User: Which surface of carbonic anhydrase does this 67-residue minibinder cover?

Target: MSVINYAVRHLGVKHIVVCGHYGCGGVKAAMTPKDLGLLNPWLRNIRDVYRLHEDELDAITDENKRYDRLVELNVLEQCRNIIKTAAVQQSFAKNEFPVVHGWVFNFHDGLLKDLEIDFEEMLHKIQKIYNLTE

Starting binder: SPTPVLFADGLVPPPNAPAILVEEDENGNPKVTFLTPPDAPGFADMSEAERRRYIAAVVREARRRFR

Here is the predicted structure of the unmutated complex.
């Protein structure tokens, strides 16, 4: 999280955008049956996102649509992880920024999809468990 | 005032995740600063042409939304 601490505490950014892309080879690679001991750690994190959302993901029968949704869920979980940081929570309590956003880019049409994160709702739910503003 | 930090694909923003700072220079033009190496895992999943399209789109949308 050192980049997040730097951007929030030192640079005072007003917005943080987590942006993924559809057709991500890393998502497909993470779901290939292979020994994870030889994969980089972020591929394991993608498998963890799948486990967190497996009921929703397993209900999607089209494999390509399922992986596209996993890309979206991965962005959402990364947004939650950023909101959990002391830097974001302390800065927002004091300054009312930064706001965290999640987007996904589609190379087929060149458009960005806004996942429409309700930042304050997500922050409030996280603070009930991980209040770092004290 | 600084504009948003951009991250590419990743479950967690690790030290090597691509991160881009988008801000305005003295003349009001967009200024993009790479906060991490451009060859980090999310960018490695893209060709150079795809990477350029991705960054341009994000910069354009960030400027439109967050002026």
């Amino acid at each position: 999280m050192s980049v997040i601490n730097y951007a929030v505490r030192h640079l005072g950014v007003k917005h943080i955008v987590v942006c993924g892309h559809y057709g991500c080879g890393g998502v497909k690679a993470a779901m290939t049956p292979k020994d994870l001991g030889l994969l980089n750690p972020w591929l394991r994190n993608i498998r963890d996102v799948y486990r967190l959302h497996e009921d929703e993901l397993d209900a999607i029968t089209d494999e390509n649509k399922r992986y596209d949704r996993l890309v979206e869920l991965n962005v959402l979980e990364q947004c939650r992880n950023i909101i959990k940081t002391a830097a974001v929570q302390q800065s927002f309590a004091k300054n009312e920024f930064p706001v965290v956003h999640g987007w996904v880019f589609n190379f087929h049409d060149g458009l960005l999809k806004d996942l429409e994160i309700d930042f304050e709702e997500m922050l409030h739910k996280i603070q009930k468990i991980y209040n770092l503003t004290e | 005032s600084p504009t948003p930090v951009l991250f590419a694909d990743g479950l967690v923003p690790p030290p090597n995740a691509p991160a881009i700072l988008v801000e305005e220079d003295e003349n009001g033009n967009p200024k993009v600063t790479f906060l991490t190496p451009p060859d980090a895992p999310g960018f490695a999943d893209m060709s150079e042409a795809e990477r350029r399209r991705y960054i341009a789109a994000v910069v354009r949308e960030a400027r439109r939304r967050f002026r």

Reply: Its helix lies across the target's sheet, over V17, C19, W103 and F105, while its loops reach target V3, H21 and W42. All structures and effects described here are computed predictions, not measurements.

User: The first round is F7A/A57I/F66A. Binder F7 grazes target V17 and C19, A57 meets target F105, and F66 covers target H15, V17, H101 and W103. What happens?

Reply: Affinity is expected to fall sharply. The variant cannot be placed reliably, so contacts offer no explanation, though losing the broad F66 ring is a plausible cause.

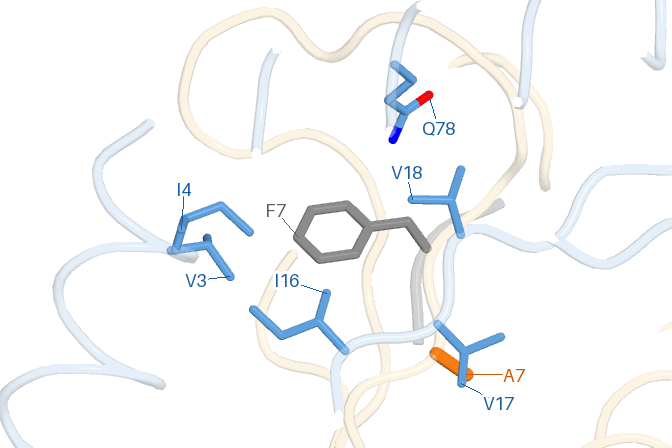
F7A near target V17 and V18, with the old side chain gray, the new one orange and target residues blue. Only one of the repeated predictions is pictured each time, with dashes for its possible hydrogen bonds; the text follows the consensus of the predictions, so the two can differ.

User: What about L11K/P13Y/F66H? Binder L11 touches target I46, P13 skims target Q78, and F66 covers the patch around target W103.

Reply: These changes are expected to reduce affinity greatly. The binder shifts and none of the new residues holds a contact, perhaps because polar groups replace hydrophobic ones at 11 and 66.

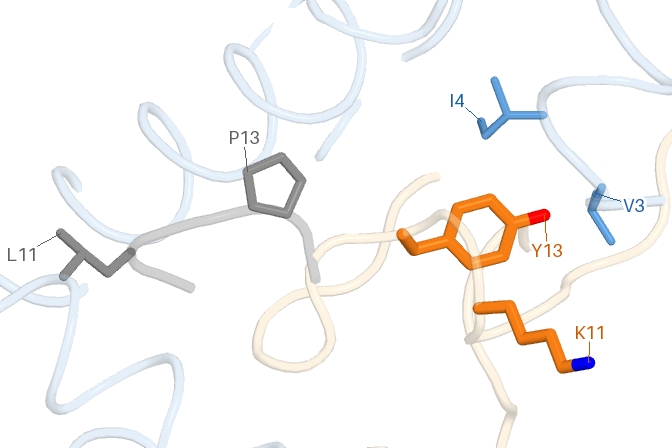
L11K/P13Y with target V3 and I4.

User: And F7D/E50L/R65F? Binder F7 grazes the sheet, E50 meets target F107, and R65 rests on target W103 and forms a salt bridge with target D114.

Reply: Predicted affinity hardly moves, so the start remains the working design. In a different pose, D7 has no lasting contact, L50 meets target F107, and F65 covers target H15, V17, H101 and W103. Aromatic packing may offset the lost salt bridge.

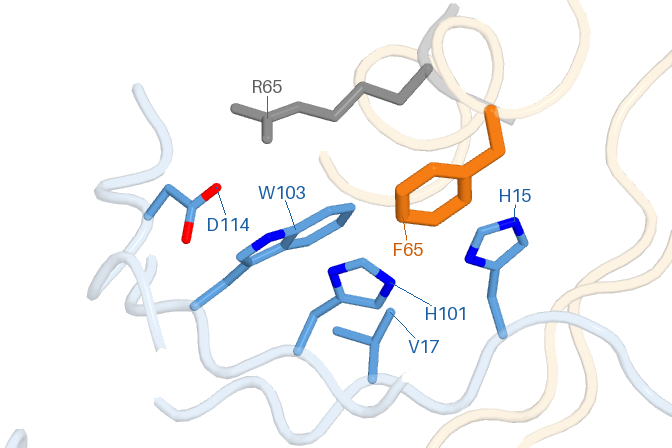
R65F with target H15, V17, H101, W103 and D114.

User: L11N/A57L changes the residues touching target I46 and F105, respectively. How does it fare?

Reply: It is expected to reduce affinity. L57 still meets target F105, but N11 finds no stable partner, and binder D45 loses its hydrogen bonds to target H21 and G25. Looser loops may be responsible.

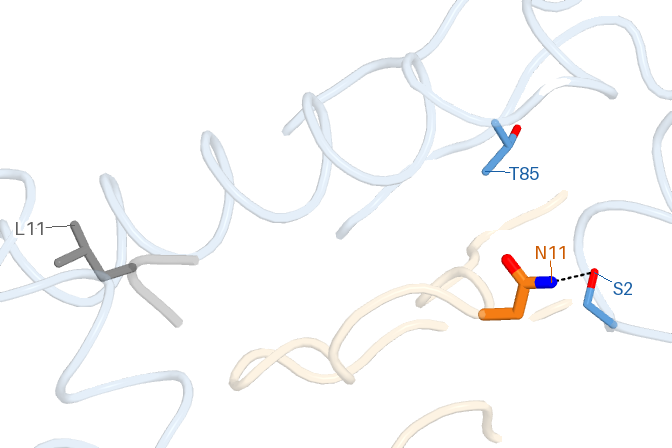
L11N with target S2 and T85.

User: In T36F/G42L/M46Q, binder T36 brushes target V3, G42 brushes target H21, and M46 lies against target H21 and F107. What follows?

Reply: Expected affinity is about level, and the changes are dropped. F36 settles on target V3, L42 has no regular partner, and Q46 keeps methionine's contacts. Binder F43 gains packing around target C19 while Y54 loses its hydrogen bond there, possibly an even trade.

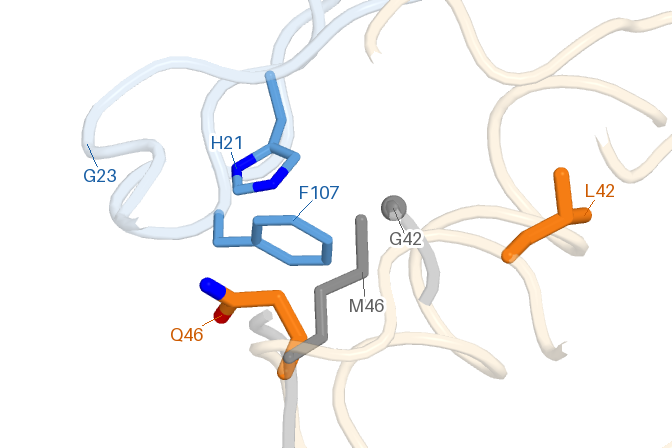
G42L/M46Q with target H21, G23 and F107.

User: Next is P2K/V12I/A62V. Binder P2 has no lasting contact, V12 grazes target Q78, and A62 just reaches target W103.

Reply: This is expected to enhance affinity and becomes the working design. K2 stays free, I12 lies against target W42, and V62 rests on target W103. Slightly larger hydrophobic side chains probably fit these tryptophans better, though no change is isolated.

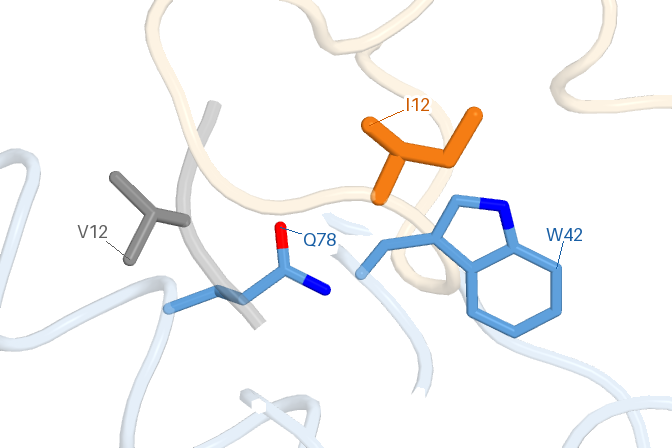
V12I with target W42 and Q78.

User: What of T3L/M46V/R65I? Binder T3 touches target K14, M46 meets target H21 and F107, and R65 engages target W103 and D114.

Reply: A large reduction in affinity is expected. V46 keeps its neighbours, but L3 only grazes target K14, and I65 retains target W103 without the salt bridge. Binder R53 also loses its hydrogen bond to target F107. These polar losses may go uncompensated.

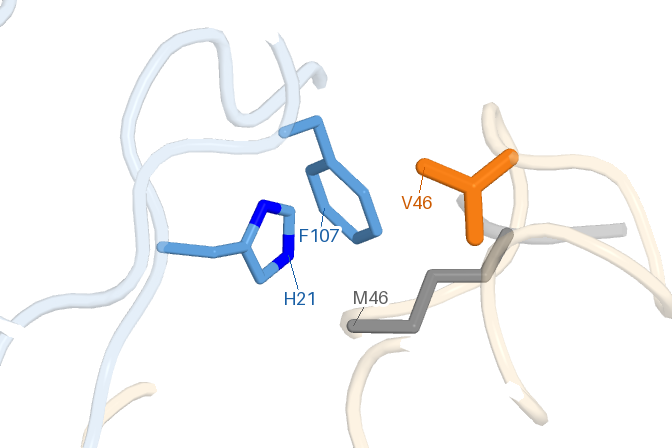
M46V with target H21 and F107.

User: And L6F/F7L/E61L? Binder L6 touches target A7, V13 and I16 and pairs backbones with target H15 and V17. F7 meets target C19, and E61 meets target W103 and L112.

Reply: Predicted affinity is similar, so the working design stays. F6 pairs further along, with target V17 and C19, L7 only skims target C19, and L61 keeps glutamate's partners. Binder P4 loses its backbone bond, so the strand seems merely to exchange contacts.

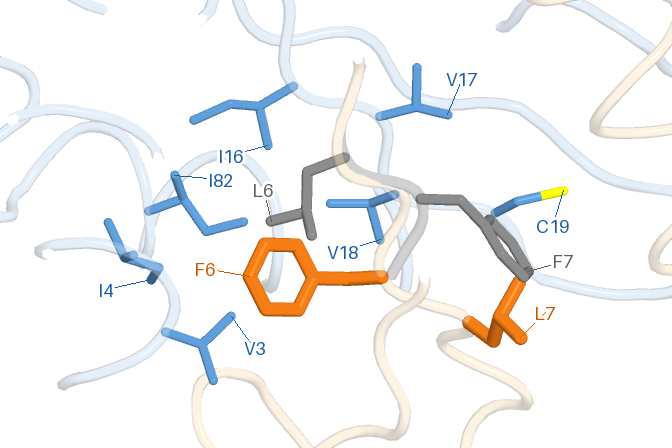
L6F/F7L with target I16, V17, C19 and I82.

User: How about A19Q/L35V/Y54F? Binder L35 rests on target V3, which A19 grazes. Y54 touches target C19, F105 and F107 and hydrogen-bonds to that cysteine's backbone.

Reply: This round is expected to reduce affinity sharply. Q19 and V35 touch target V3, and F54 keeps the ring's packing but lacks the hydroxyl. That missing hydrogen bond may matter, although binder P4 also loses its bond to target K14.

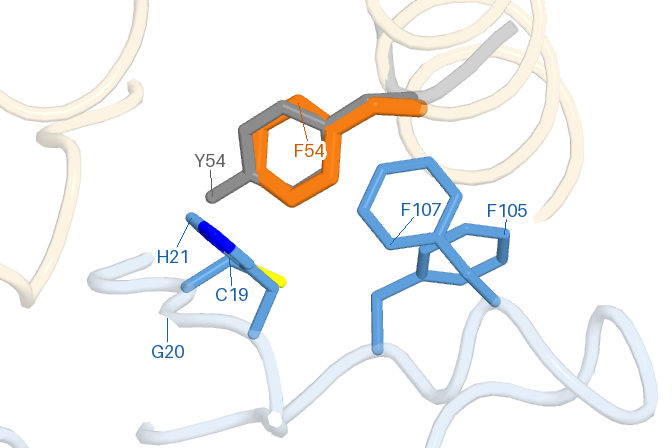
Y54F with target C19, F105 and F107.

User: F7L/L35D replaces the residues on target C19 and V3, respectively. What is the effect?

Reply: Reduced affinity is expected. L7 moves to target V17, while D35 loses contact, plausibly because a carboxylate suits the target's nonpolar V3 poorly.

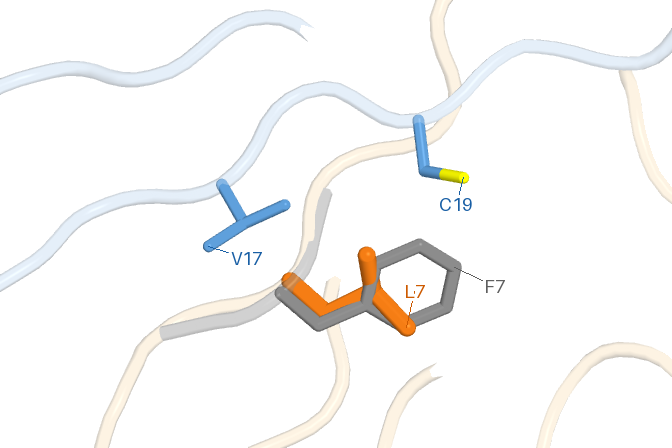
F7L with target V17 and C19.

User: Consider L6G/P13I/P14L. Binder L6 lies along the target's strand at I16, P13 touches target W42 and N45, and P14 meets target I82.

Reply: Together they are expected to reduce affinity. The pose shifts: G6 disengages, I13 pairs with target V17 and C19, and L14 touches that cysteine. Flexible glycine, with no side chain to bury, may undo the original strand pairing.

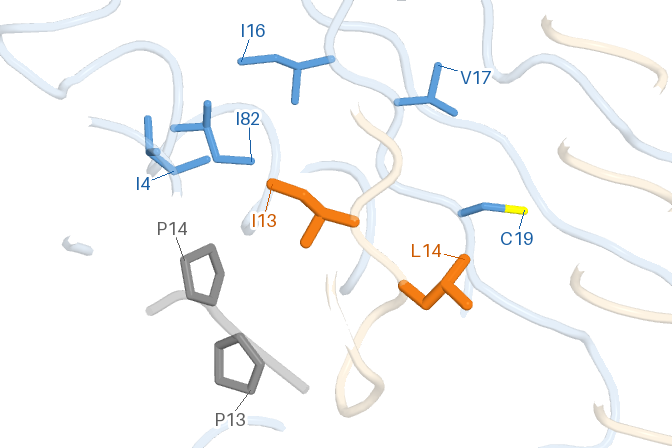
P13I/P14L with target I16, V17, C19 and I82.

User: And V58S/F66M? Binder V58 touches target C19, and F66 covers target H15, H101 and W103.

Reply: Predicted affinity drops. S58 only brushes target W103 and L112, while M66 occupies the ring's patch and adds target V17. Serine may be too small and polar here, or methionine may fit aromatic neighbours less well.

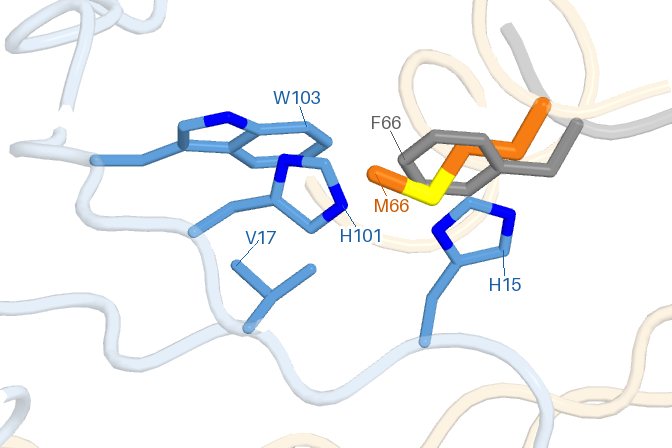
F66M with target H15, V17, H101 and W103.

User: What does G10Y/T36I/Y54W do? Binder G10's backbone bonds to target C19 and N74, T36 grazes target V3, and Y54 bonds to target C19 beside F105 and F107.

Reply: It leaves expected affinity about unchanged and is not kept. Y10 skims target M1, I36 is free, and W54 keeps the packing without the hydrogen bond. In the shifted pose, binder N16 bonds to target N74, which may compensate.

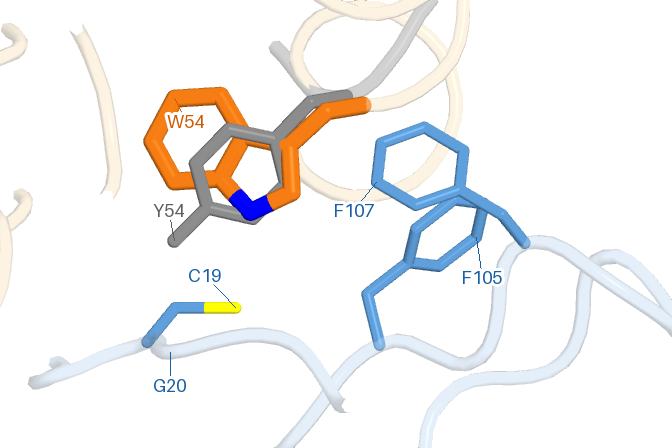
Y54W with target C19, G20, F105 and F107.

User: Next is P4I/L11D. Binder P4 touches target V13 and pairs with target K14, while binder L11 now meets target C24 and W42.

Reply: Enhanced affinity is expected, and this becomes the working design. Binder I4 nestles against target A7, V13 and I16 and pairs with target H15 and V17, while D11's backbone bonds to target W42. The strand slides by two residues, so K2 now pairs with target K14. Replacing proline supplies a backbone NH, which probably helps the pairing, though D11 may contribute too.

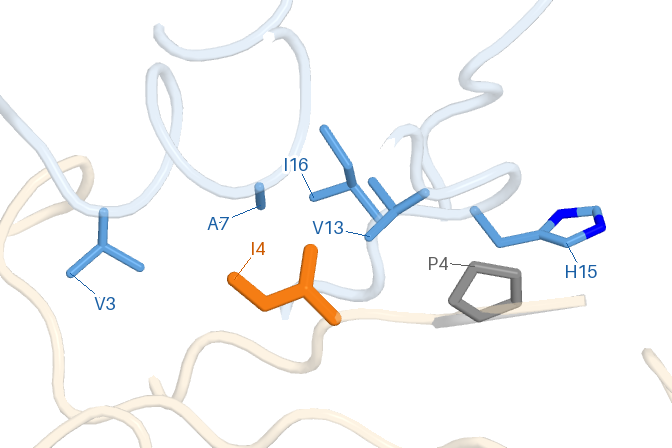
P4I with target A7, V13, H15 and I16.

User: And D11E/E61Q? Binder D11 has that bond to target W42, and E61 lies on target W103 and L112.

Reply: No real difference in affinity is predicted, so neither change is kept. E11 leans on target W42 instead of bonding, and Q61 keeps the same neighbours, suggesting that charge matters little at 61.

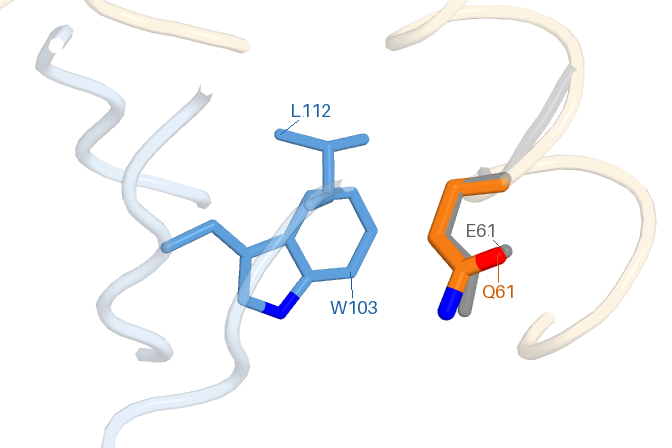
E61Q with target W103 and L112.

User: What about L6F/L21M? Binder L6 now touches target I4 and I82 and pairs with target V17 and C19. Binder L21 meets target L11.

Reply: Expected affinity holds steady, and the working design stands. F6 keeps the pairing and adds target V3 and I16, while M21 moves to target V13. Binder F7 loses target C19, perhaps cancelling any gain.

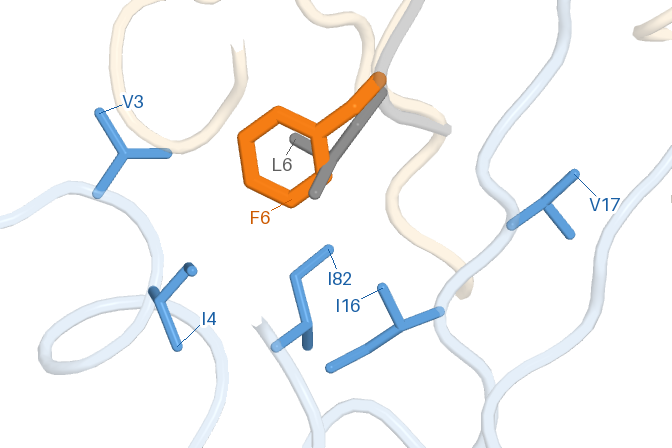
L6F with target V3, I4, I16, V17 and I82.

User: Which design is best overall?

Reply: The one carrying P2K/P4I/L11D/V12I/A62V, which is expected to enhance affinity greatly over the start.

Final binder: SKTIVLFADGDIPPPNAPAILVEEDENGNPKVTFLTPPDAPGFADMSEAERRRYIAAVVREVRRRFR

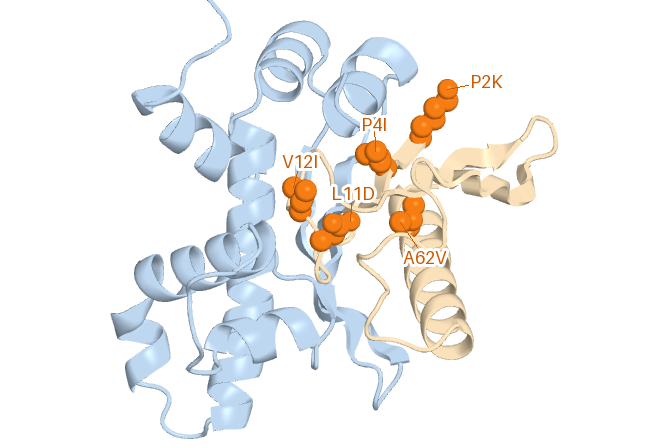
The final complex, with the target pale blue, the binder pale orange and side chains that differ from the start as orange spheres.

User: What does this target want from a binder?

Reply: Changes come in groups, so individual preferences are inferences. The predictions favor a binder strand paired along target K14 to C19, with isoleucine at binder position 4 and leucine or phenylalanine at 6. The following loop covers target W42, Q78 and I82, and both rounds replacing its P13 lower predicted affinity.

On the binder helix, they favor an aromatic residue at 54, where tyrosine also bonds to the target backbone, small alanine at 57, and valine at 58 and 62. Binder R65 and F66 surround target W103, with the arginine bridging to target D114. Binder position 61 tolerates glutamate, glutamine or leucine.

They disfavor proline at binder position 4, glycine at 6, smaller or charged replacements for L35, serine at 58 and replacing F66. Giving up the Y54 hydrogen bond or the R65 salt bridge appears tolerable only when new contacts make up the loss.